# Substitutions in a minibinder against a Kordiimonas gamma-glutamylcyclotransferase family protein

The target is a gamma-glutamylcyclotransferase family protein from Kordiimonas.

Target sequence: MPSYIWIQAIMVERKIQVFFYGALMSSDVMQSLGIKRRAFAPAQISGYELIIGSSATLVDSGDGIVYGILANLTHTELKQVYESHTSSVGLAGYVPEPVLVQTRGGKVVASLTYIMPEVENAAPRPGYVEKILEAAKSYGFPAWYRTHIQRFLPQSEERVA

Starting binder sequence: MSEEKIEEILKKSKKIKISEDDEDLYEAFDKVAKKHGFILEVLDNDNGYEYFDVVPKGDFDDE

A model of the two together, with the target as the first chain:
Amino acid sequence: MPSYIWIQAIMVERKIQVFFYGALMSSDVMQSLGIKRRAFAPAQISGYELIIGSSATLVDSGDGIVYGILANLTHTELKQVYESHTSSVGLAGYVPEPVLVQTRGGKVVASLTYIMPEVENAAPRPGYVEKILEAAKSYGFPAWYRTHIQRFLPQSEERVA
Amino acid sequence: MSEEKIEEILKKSKKIKISEDDEDLYEAFDKVAKKHGFILEVLDNDNGYEYFDVVPKGDFDDE
Repeated sequence: MPSYIWIQAIMVERKIQVFFYGALMSSDVMQSLGIKRRAFAPAQISGYELIIGSSATLVDSGDGIVYGILANLTHTELKQVYESHTSSVGLAGYVPEPVLVQTRGGKVVASLTYIMPEVENAAPRPGYVEKILEAAKSYGFPAWYRTHIQRFLPQSEERVA
Repeated sequence: MSEEKIEEILKKSKKIKISEDDEDLYEAFDKVAKKHGFILEVLDNDNGYEYFDVVPKGDFDDE
């Protein structure tokens, strides 16, 4: 021990700007993961397109836009989201990527987003797309974007003869 | 603090700060903000405070 009056410092955890575009836009989902009190603000990114297979992810798109929320989380909170409940909402295998987020206030914010590099082209769990759509309605995302999300709703087509 | 005072603050201020530990105050501000068409954007935090930009919500479109 080099010195000495105090061997413990008060730690202020850094917070990280993170862009969420999937089921994590739901406050209920965040609360179920132990994330309390979040100032989630609607925002967007360019150059990507939302797709939903077995889970939501982003693919490159030259003129695409993705709407989502900007949140400010600690490293501890990010671990709670991505490491403690990996199977409950399909979070296993998500990896961080840097993005530039455009806020409603007109700022551009360097942020992380989490993407699934290989999403199965399979239907998501029941209720998954509905959560994303309800969040999109709640945050006031454009009608064309909500229509895009609706295309991923599980289909129970019956052919009526 | 009363909802009238919060509304006055939100209409007059471009930026507010709220202690990270004062969840009741945050909820009071967020409630009134939503009621009056504002968004609280957290873009910075320092020494146990969150700093919020007060931004008009606006709509992307009508349904």

All structures, and every gain or loss described here, are computational estimates rather than measurements.

## 1. E41->Q

Binder E41, in strand 2, lies against target A41 and hydrogen-bonds to the backbone of target R104 and G105. With glutamine here, the design is expected to be a much weaker binder, and the starting sequence remains the incumbent. The variant has no reliable binding geometry. Since the two side chains are similar in size, this target loop probably needs a charged carboxylate to accept its hydrogen bonds.

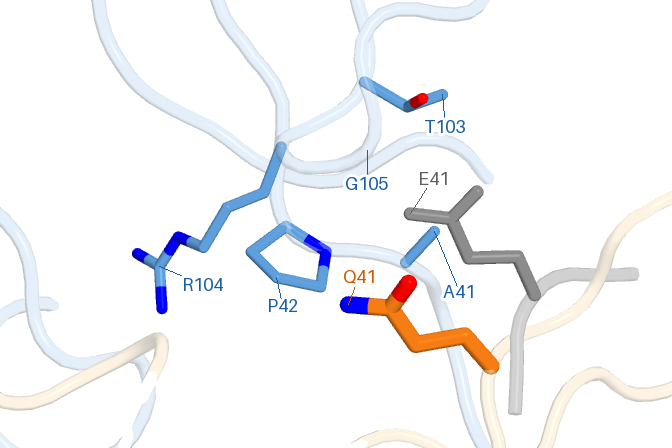
Binder E41->Q beside target A41, T103, R104 and G105, with the old side chain gray, the new one orange and target residues blue. Throughout, dashed lines are the polar contacts of just the one model drawn; a bond that most other predictions lack is treated as absent in the text.

## 2. Y26->K/I39->L/V42->F

Y26, in binder helix 2, rests on target A39. In strand 2, I39 contacts target P42 and R104, while V42 touches target A39 and N72 and makes a backbone hydrogen bond to Q17.

The variant ranks better and becomes the incumbent. The binder shifts: F42 lies against target Q17 and N72, L39 keeps its partners, and K26 sits near the like-charged target K15. Binder D30 and L40 reach target A39, and binder K34 bonds to the backbone of target F40, though some earlier hydrogen bonds disappear. The new fit may outweigh the repulsion, but no single substitution can be credited.

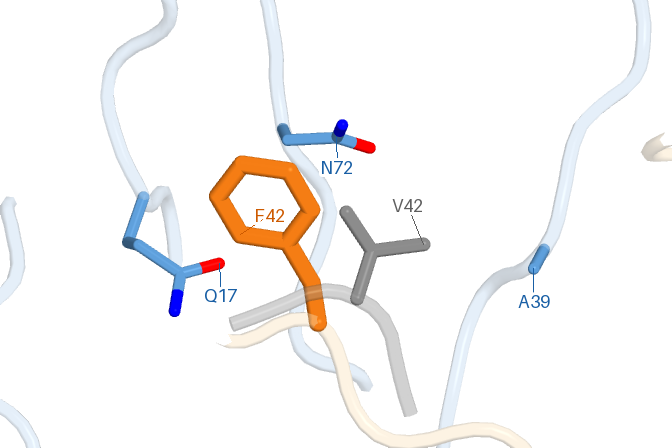
Binder V42->F with target Q17, A39 and N72.

## 3. E23->Y/K26->T/E27->D

All three positions are in binder helix 2. E23 touches target K36, K26 is close to target K15, and E27 forms a salt bridge with target R37.

Together the substitutions are predicted to strengthen binding greatly, and all are carried forward. Y23 stays on target K36, T26 meets R38, and D27 touches R37 without the salt bridge. Binder F42 and N45 gain hydrogen bonds to target Q17 and K15, respectively. Removing a lysine from this basic neighborhood plausibly helps, although its share cannot be separated.

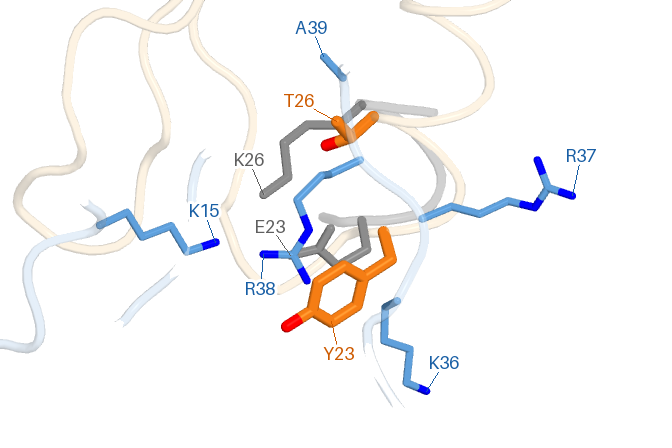
Binder E23->Y/K26->T with target K15, K36, R37, R38 and A39.

## 4. E50->W

E50, in binder strand 3, packs and forms a salt bridge with target K15, and hydrogen-bonds to target N72. Tryptophan ranks far worse, so the incumbent stands. No convincing complex emerges, probably because a bulky, neutral ring cannot replace the carboxylate's polar interactions.

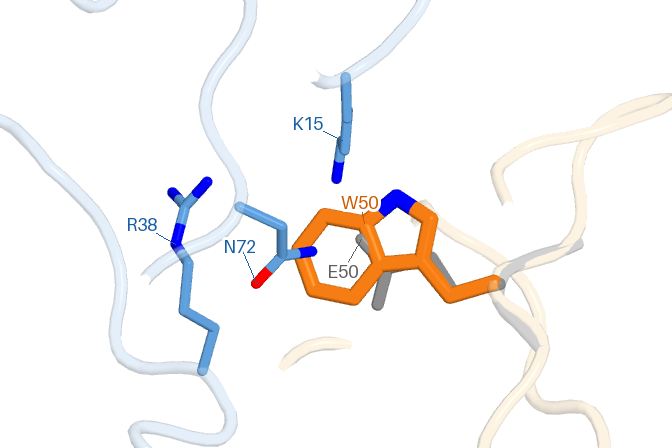
Binder E50->W overlaid on the incumbent's pose, with target K15, R38 and N72.

## 5. D27->W/N45->E/D59->Q

Binder D27 touches target R37, and loop residue D59 grazes target R104. N45, in strand 2, contacts target R14 and K15 and hydrogen-bonds to the backbone of E13 and K15.

The combination is predicted to be very damaging and is discarded. W27 and Q59 keep the old contacts, but E45 only packs against target K15, and binder F42 loses its hydrogen bond to target Q17. Glutamate cannot donate hydrogen bonds as asparagine does, which may contribute, as may removing an acid near target R37.

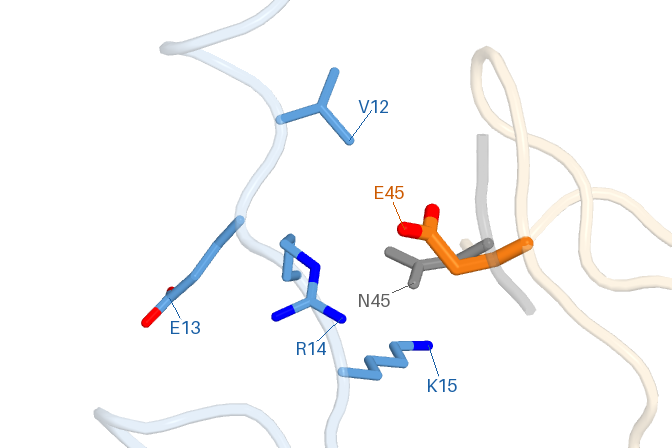
Binder N45->E with target V12, E13, R14 and K15.

## 6. E41->Q/F42->S/F60->M

Binder E41 hydrogen-bonds to target T103 and the R104 and G105 backbone, while F42 covers target K15, Q17 and N72. F60, in the binder's C-terminal loop, nestles among target P42, Y67, R104, G140, F141 and P142.

A much weaker binder is expected, and the incumbent is kept. The model cannot place the variant with confidence. E41->Q was already harmful in the starting design, so the cost of removing the two rings is unknown.

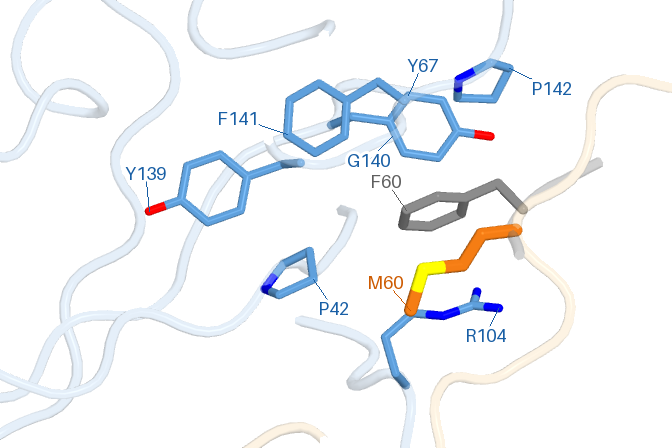
Binder F60->M overlaid on the incumbent's pose, with target P42, Y67, R104, F141 and P142.

## 7. L39->F/E50->M/K57->E

Binder L39 sits against target P42 and R104, E50 engages target K15 and N72, and loop residue K57 brushes target R104. This variant ranks far below the incumbent and is dropped. Its placement is uncertain. Losing the E50 salt bridge is a likely cause, though crowding by F39 could also matter.

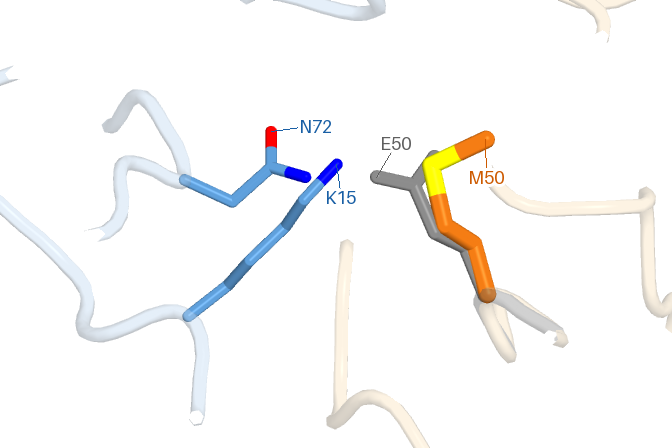
Binder E50->M overlaid on the incumbent's pose, with target K15 and N72.

## 8. E50->H

Here histidine alone replaces the binder glutamate that pairs with target K15 and N72. It is predicted to weaken binding and is not adopted. The binder moves, H50 rests on target R38, and helix 2 trades contacts with target R37 and A39 for others with R38, F40 and S27. Polarity without negative charge seems insufficient to hold the earlier arrangement.

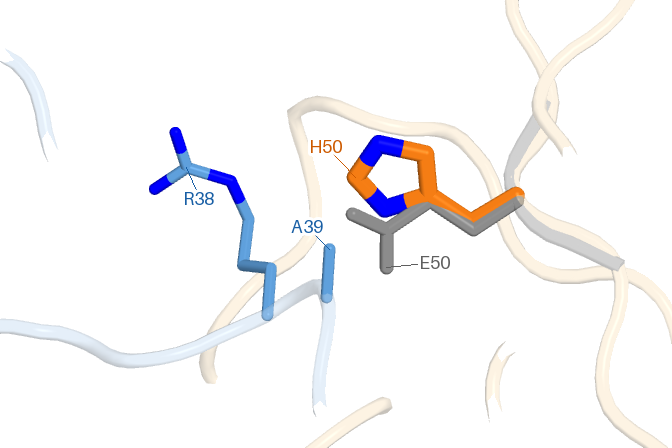
Binder E50->H with the incumbent overlaid on the variant's pose, beside target R38 and A39.

## 9. F60->D

Binder F60 occupies the largely nonpolar site formed by target P42, Y67, R104 and G140 through P142. Aspartate is predicted to be severely damaging, leaving the incumbent unchanged. No dependable pose is found. Despite the nearby arginine, a short, charged side chain probably leaves the site unfilled and is costly to shield from water.

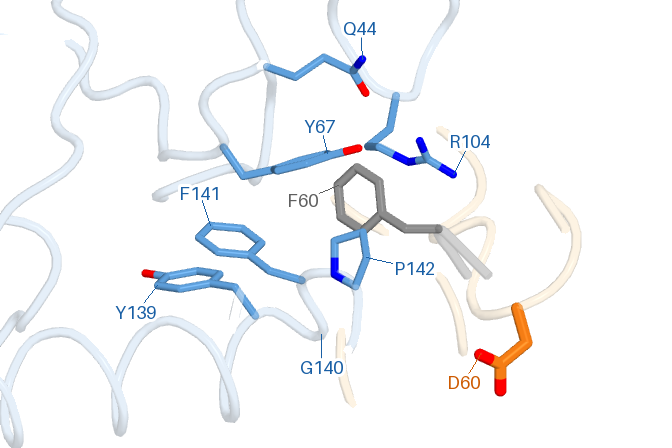
Binder F60->D overlaid on the incumbent's pose, with target Y67, R104, G140, F141 and P142.

## 10. L40->M/F60->Y/D61->F

Binder L40, in strand 2, touches target A39. F60 fills the site around target Y67 and F141, and D61 skims target P142 and A143.

The variant ranks worse and is set aside. M40 keeps its contact, but Y60 and F61 lie only against target R104, leaving the rest of the site behind. The added hydroxyl may not fit, or the neighboring ring may redirect the loop.

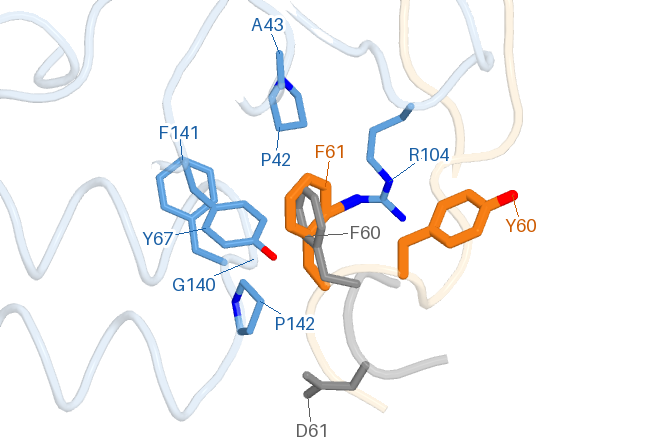
Binder F60->Y/D61->F with target P42, Y67, R104, F141 and P142.

## 11. K31->H/E50->W/F52->M

K31, in binder helix 2, is near the like-charged target R37. In strand 3, E50 pairs with target K15 and N72, and F52 rests on target A39.

Predicted binding weakens sharply, and the incumbent stays. The variant lacks a trustworthy pose, as with E50->W alone. Any relief of repulsion at position 31 appears unable to compensate.

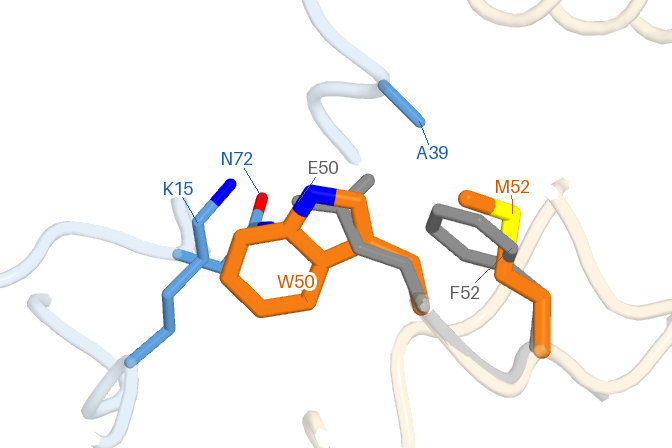
Binder E50->W/F52->M overlaid on the incumbent's pose, with target K15, A39 and N72.

## 12. E41->P/F42->R/E50->K

Binder E41 bonds to the target's T103 to G105 segment, F42 contacts target K15, Q17 and N72, and E50 bridges to K15. The result is expected to be a far weaker binder and is rejected. No well-defined complex is predicted. Both carboxylates are gone, positive charges would approach target K15, and proline may distort strand 2; any of these could be responsible.

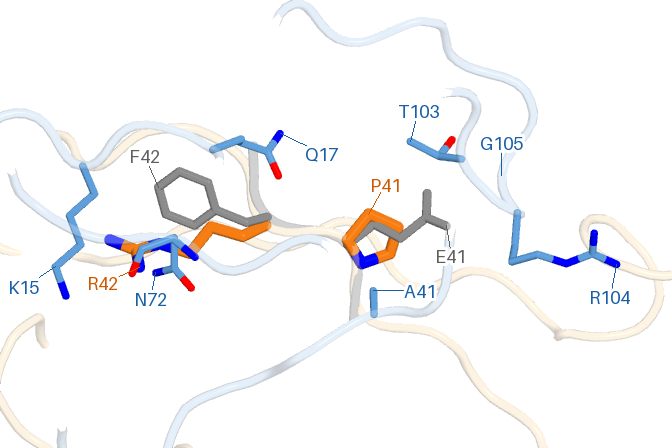
Binder E41->P/F42->R overlaid on the incumbent's pose, with target K15, Q17, N72, R104 and G105.

## 13. N45->Q

Binder N45 lies against target R14 and K15, hydrogen-bonding to the backbone of E13 and K15. Lengthening it to glutamine is predicted to be advantageous, and this variant becomes the incumbent.

Q45 itself makes only glancing contact with these residues. Instead, binder E20 and Y23 gain hydrogen bonds to target K15, and Y23 also packs against it, while L40 and F42 lose some contacts. The benefit may be indirect, with K15 freed to engage other parts of the binder.

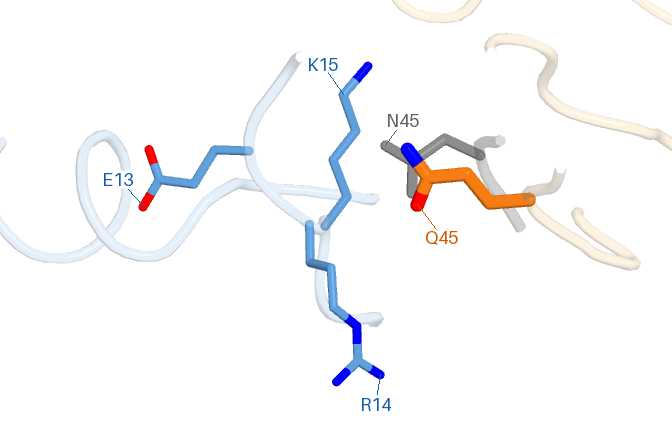
Binder N45->Q with target E13, R14 and K15.

## 14. Q45->A/E50->R/F60->Y

Binder Q45 lightly touches target E13 through K15, E50 forms a salt bridge with K15, and F60 sits in the site around target Y67. The variant ranks much worse, so none of its substitutions is retained. It has no credible docked arrangement. Reversing the charge opposite K15 is a likely contributor, and Y60 may add to the loss.

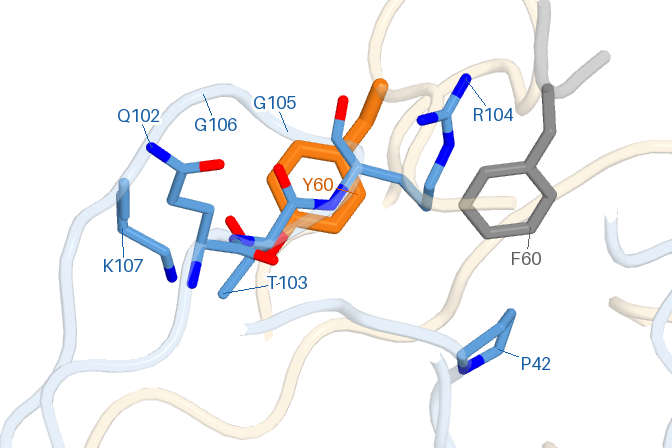
Binder F60->Y overlaid on the incumbent's pose, with target P42, T103, R104 and G105.

## 15. D30->S/Q45->R/E63->A

D30, in binder helix 2, touches target A39 and hydrogen-bonds to the F40 backbone. Q45 grazes target E13 through K15, and the terminal E63 brushes target W144.

These substitutions are predicted to weaken binding greatly, and the incumbent holds. R45 gains a salt bridge with target E77 and a hydrogen bond to the N72 backbone, and packs on K15 and R38, whose charge it shares. S30 and A63 make no lasting contact, and binder E20 and Y23 lose their hydrogen bonds to K15. The new salt bridge apparently cannot offset the repulsion and losses.

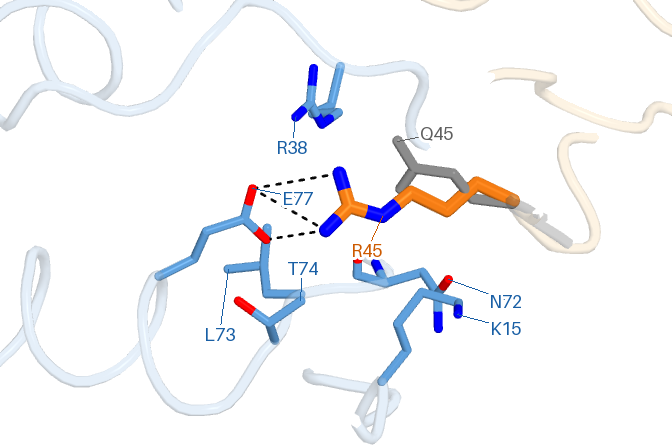
Binder Q45->R with the incumbent overlaid on the variant's pose, beside target K15, R38, N72 and E77.

## 16. D21->E/Q45->F/F52->Y

Binder loop residue D21 has no persistent target contact, Q45 skims target E13 through K15, and F52 lies on target A39. The variant ranks far worse and is not kept.

E21 remains unengaged, Y52 stays on target A39, and F45 packs against target K15. Binder E20 and D30 gain salt bridges with target K15 and R37, respectively, but binder K34 nears the like-charged R37. The hydrogen bonds that accompanied N45->Q disappear, as does Y23's packing on K15. F45 may displace Y23, though the contacts do not fully explain so large a drop.

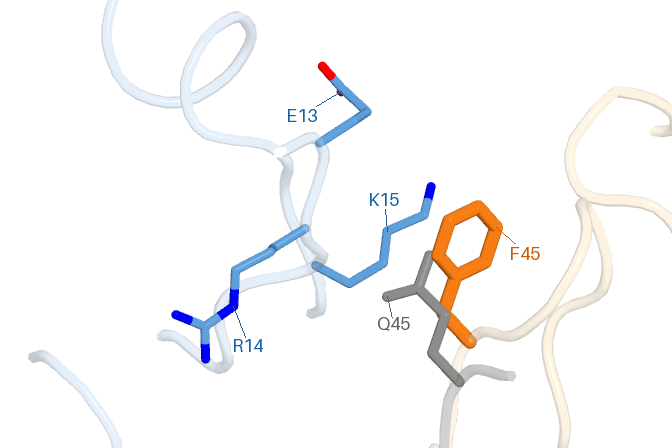
Binder Q45->F with target E13, R14 and K15.

## The best design and what the target favors

The best design is variant 13, which carries E23->Y/Y26->T/E27->D/I39->L/V42->F/N45->Q. It has a confidently modelled interface and is expected to be a much stronger binder than the starting design.

Final binder sequence: MSEEKIEEILKKSKKIKISEDDYDLTDAFDKVAKKHGFLLEFLDQDNGYEYFDVVPKGDFDDE

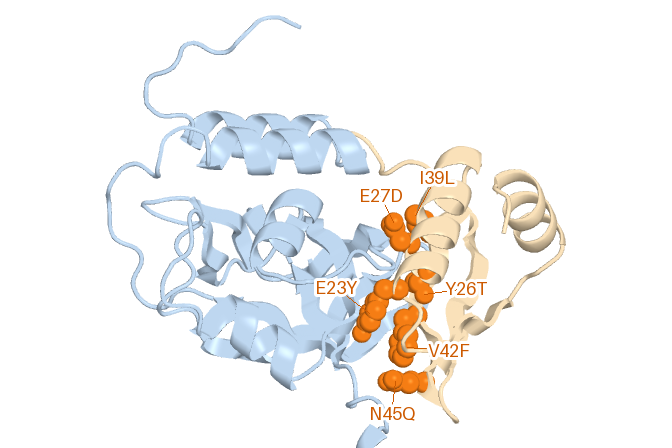
The final complex, with the target pale blue, the binder pale orange and side chains that differ from the start as orange spheres.

The predictions favor keeping three binder anchors, each sensitive to a single substitution. E41 supplies a carboxylate to the target's T103 to G105 segment, E50 supplies another to target K15, and F60 fills the site around target P42, Y67 and F141. At position 45, glutamine is preferred to asparagine, apparently because it lets binder E20 and Y23 engage target K15.

Support for other positions comes from grouped substitutions. Along target K36 to F40, the favored helix carries an aromatic Y23, a small, neutral T26 and acidic D27 and D30, with D27 forming a salt bridge to R37 in the final model. In strand 2, nonpolar L39 suits target P42 and R104, and F42 suits target Q17 and N72.

The predictions argue against neutralizing E41 or E50, putting an acid at position 60 and, less directly, adding positive charge near target K15 and R38. They also give little reason to trade the hydrogen bonds around target K15 for a new salt bridge.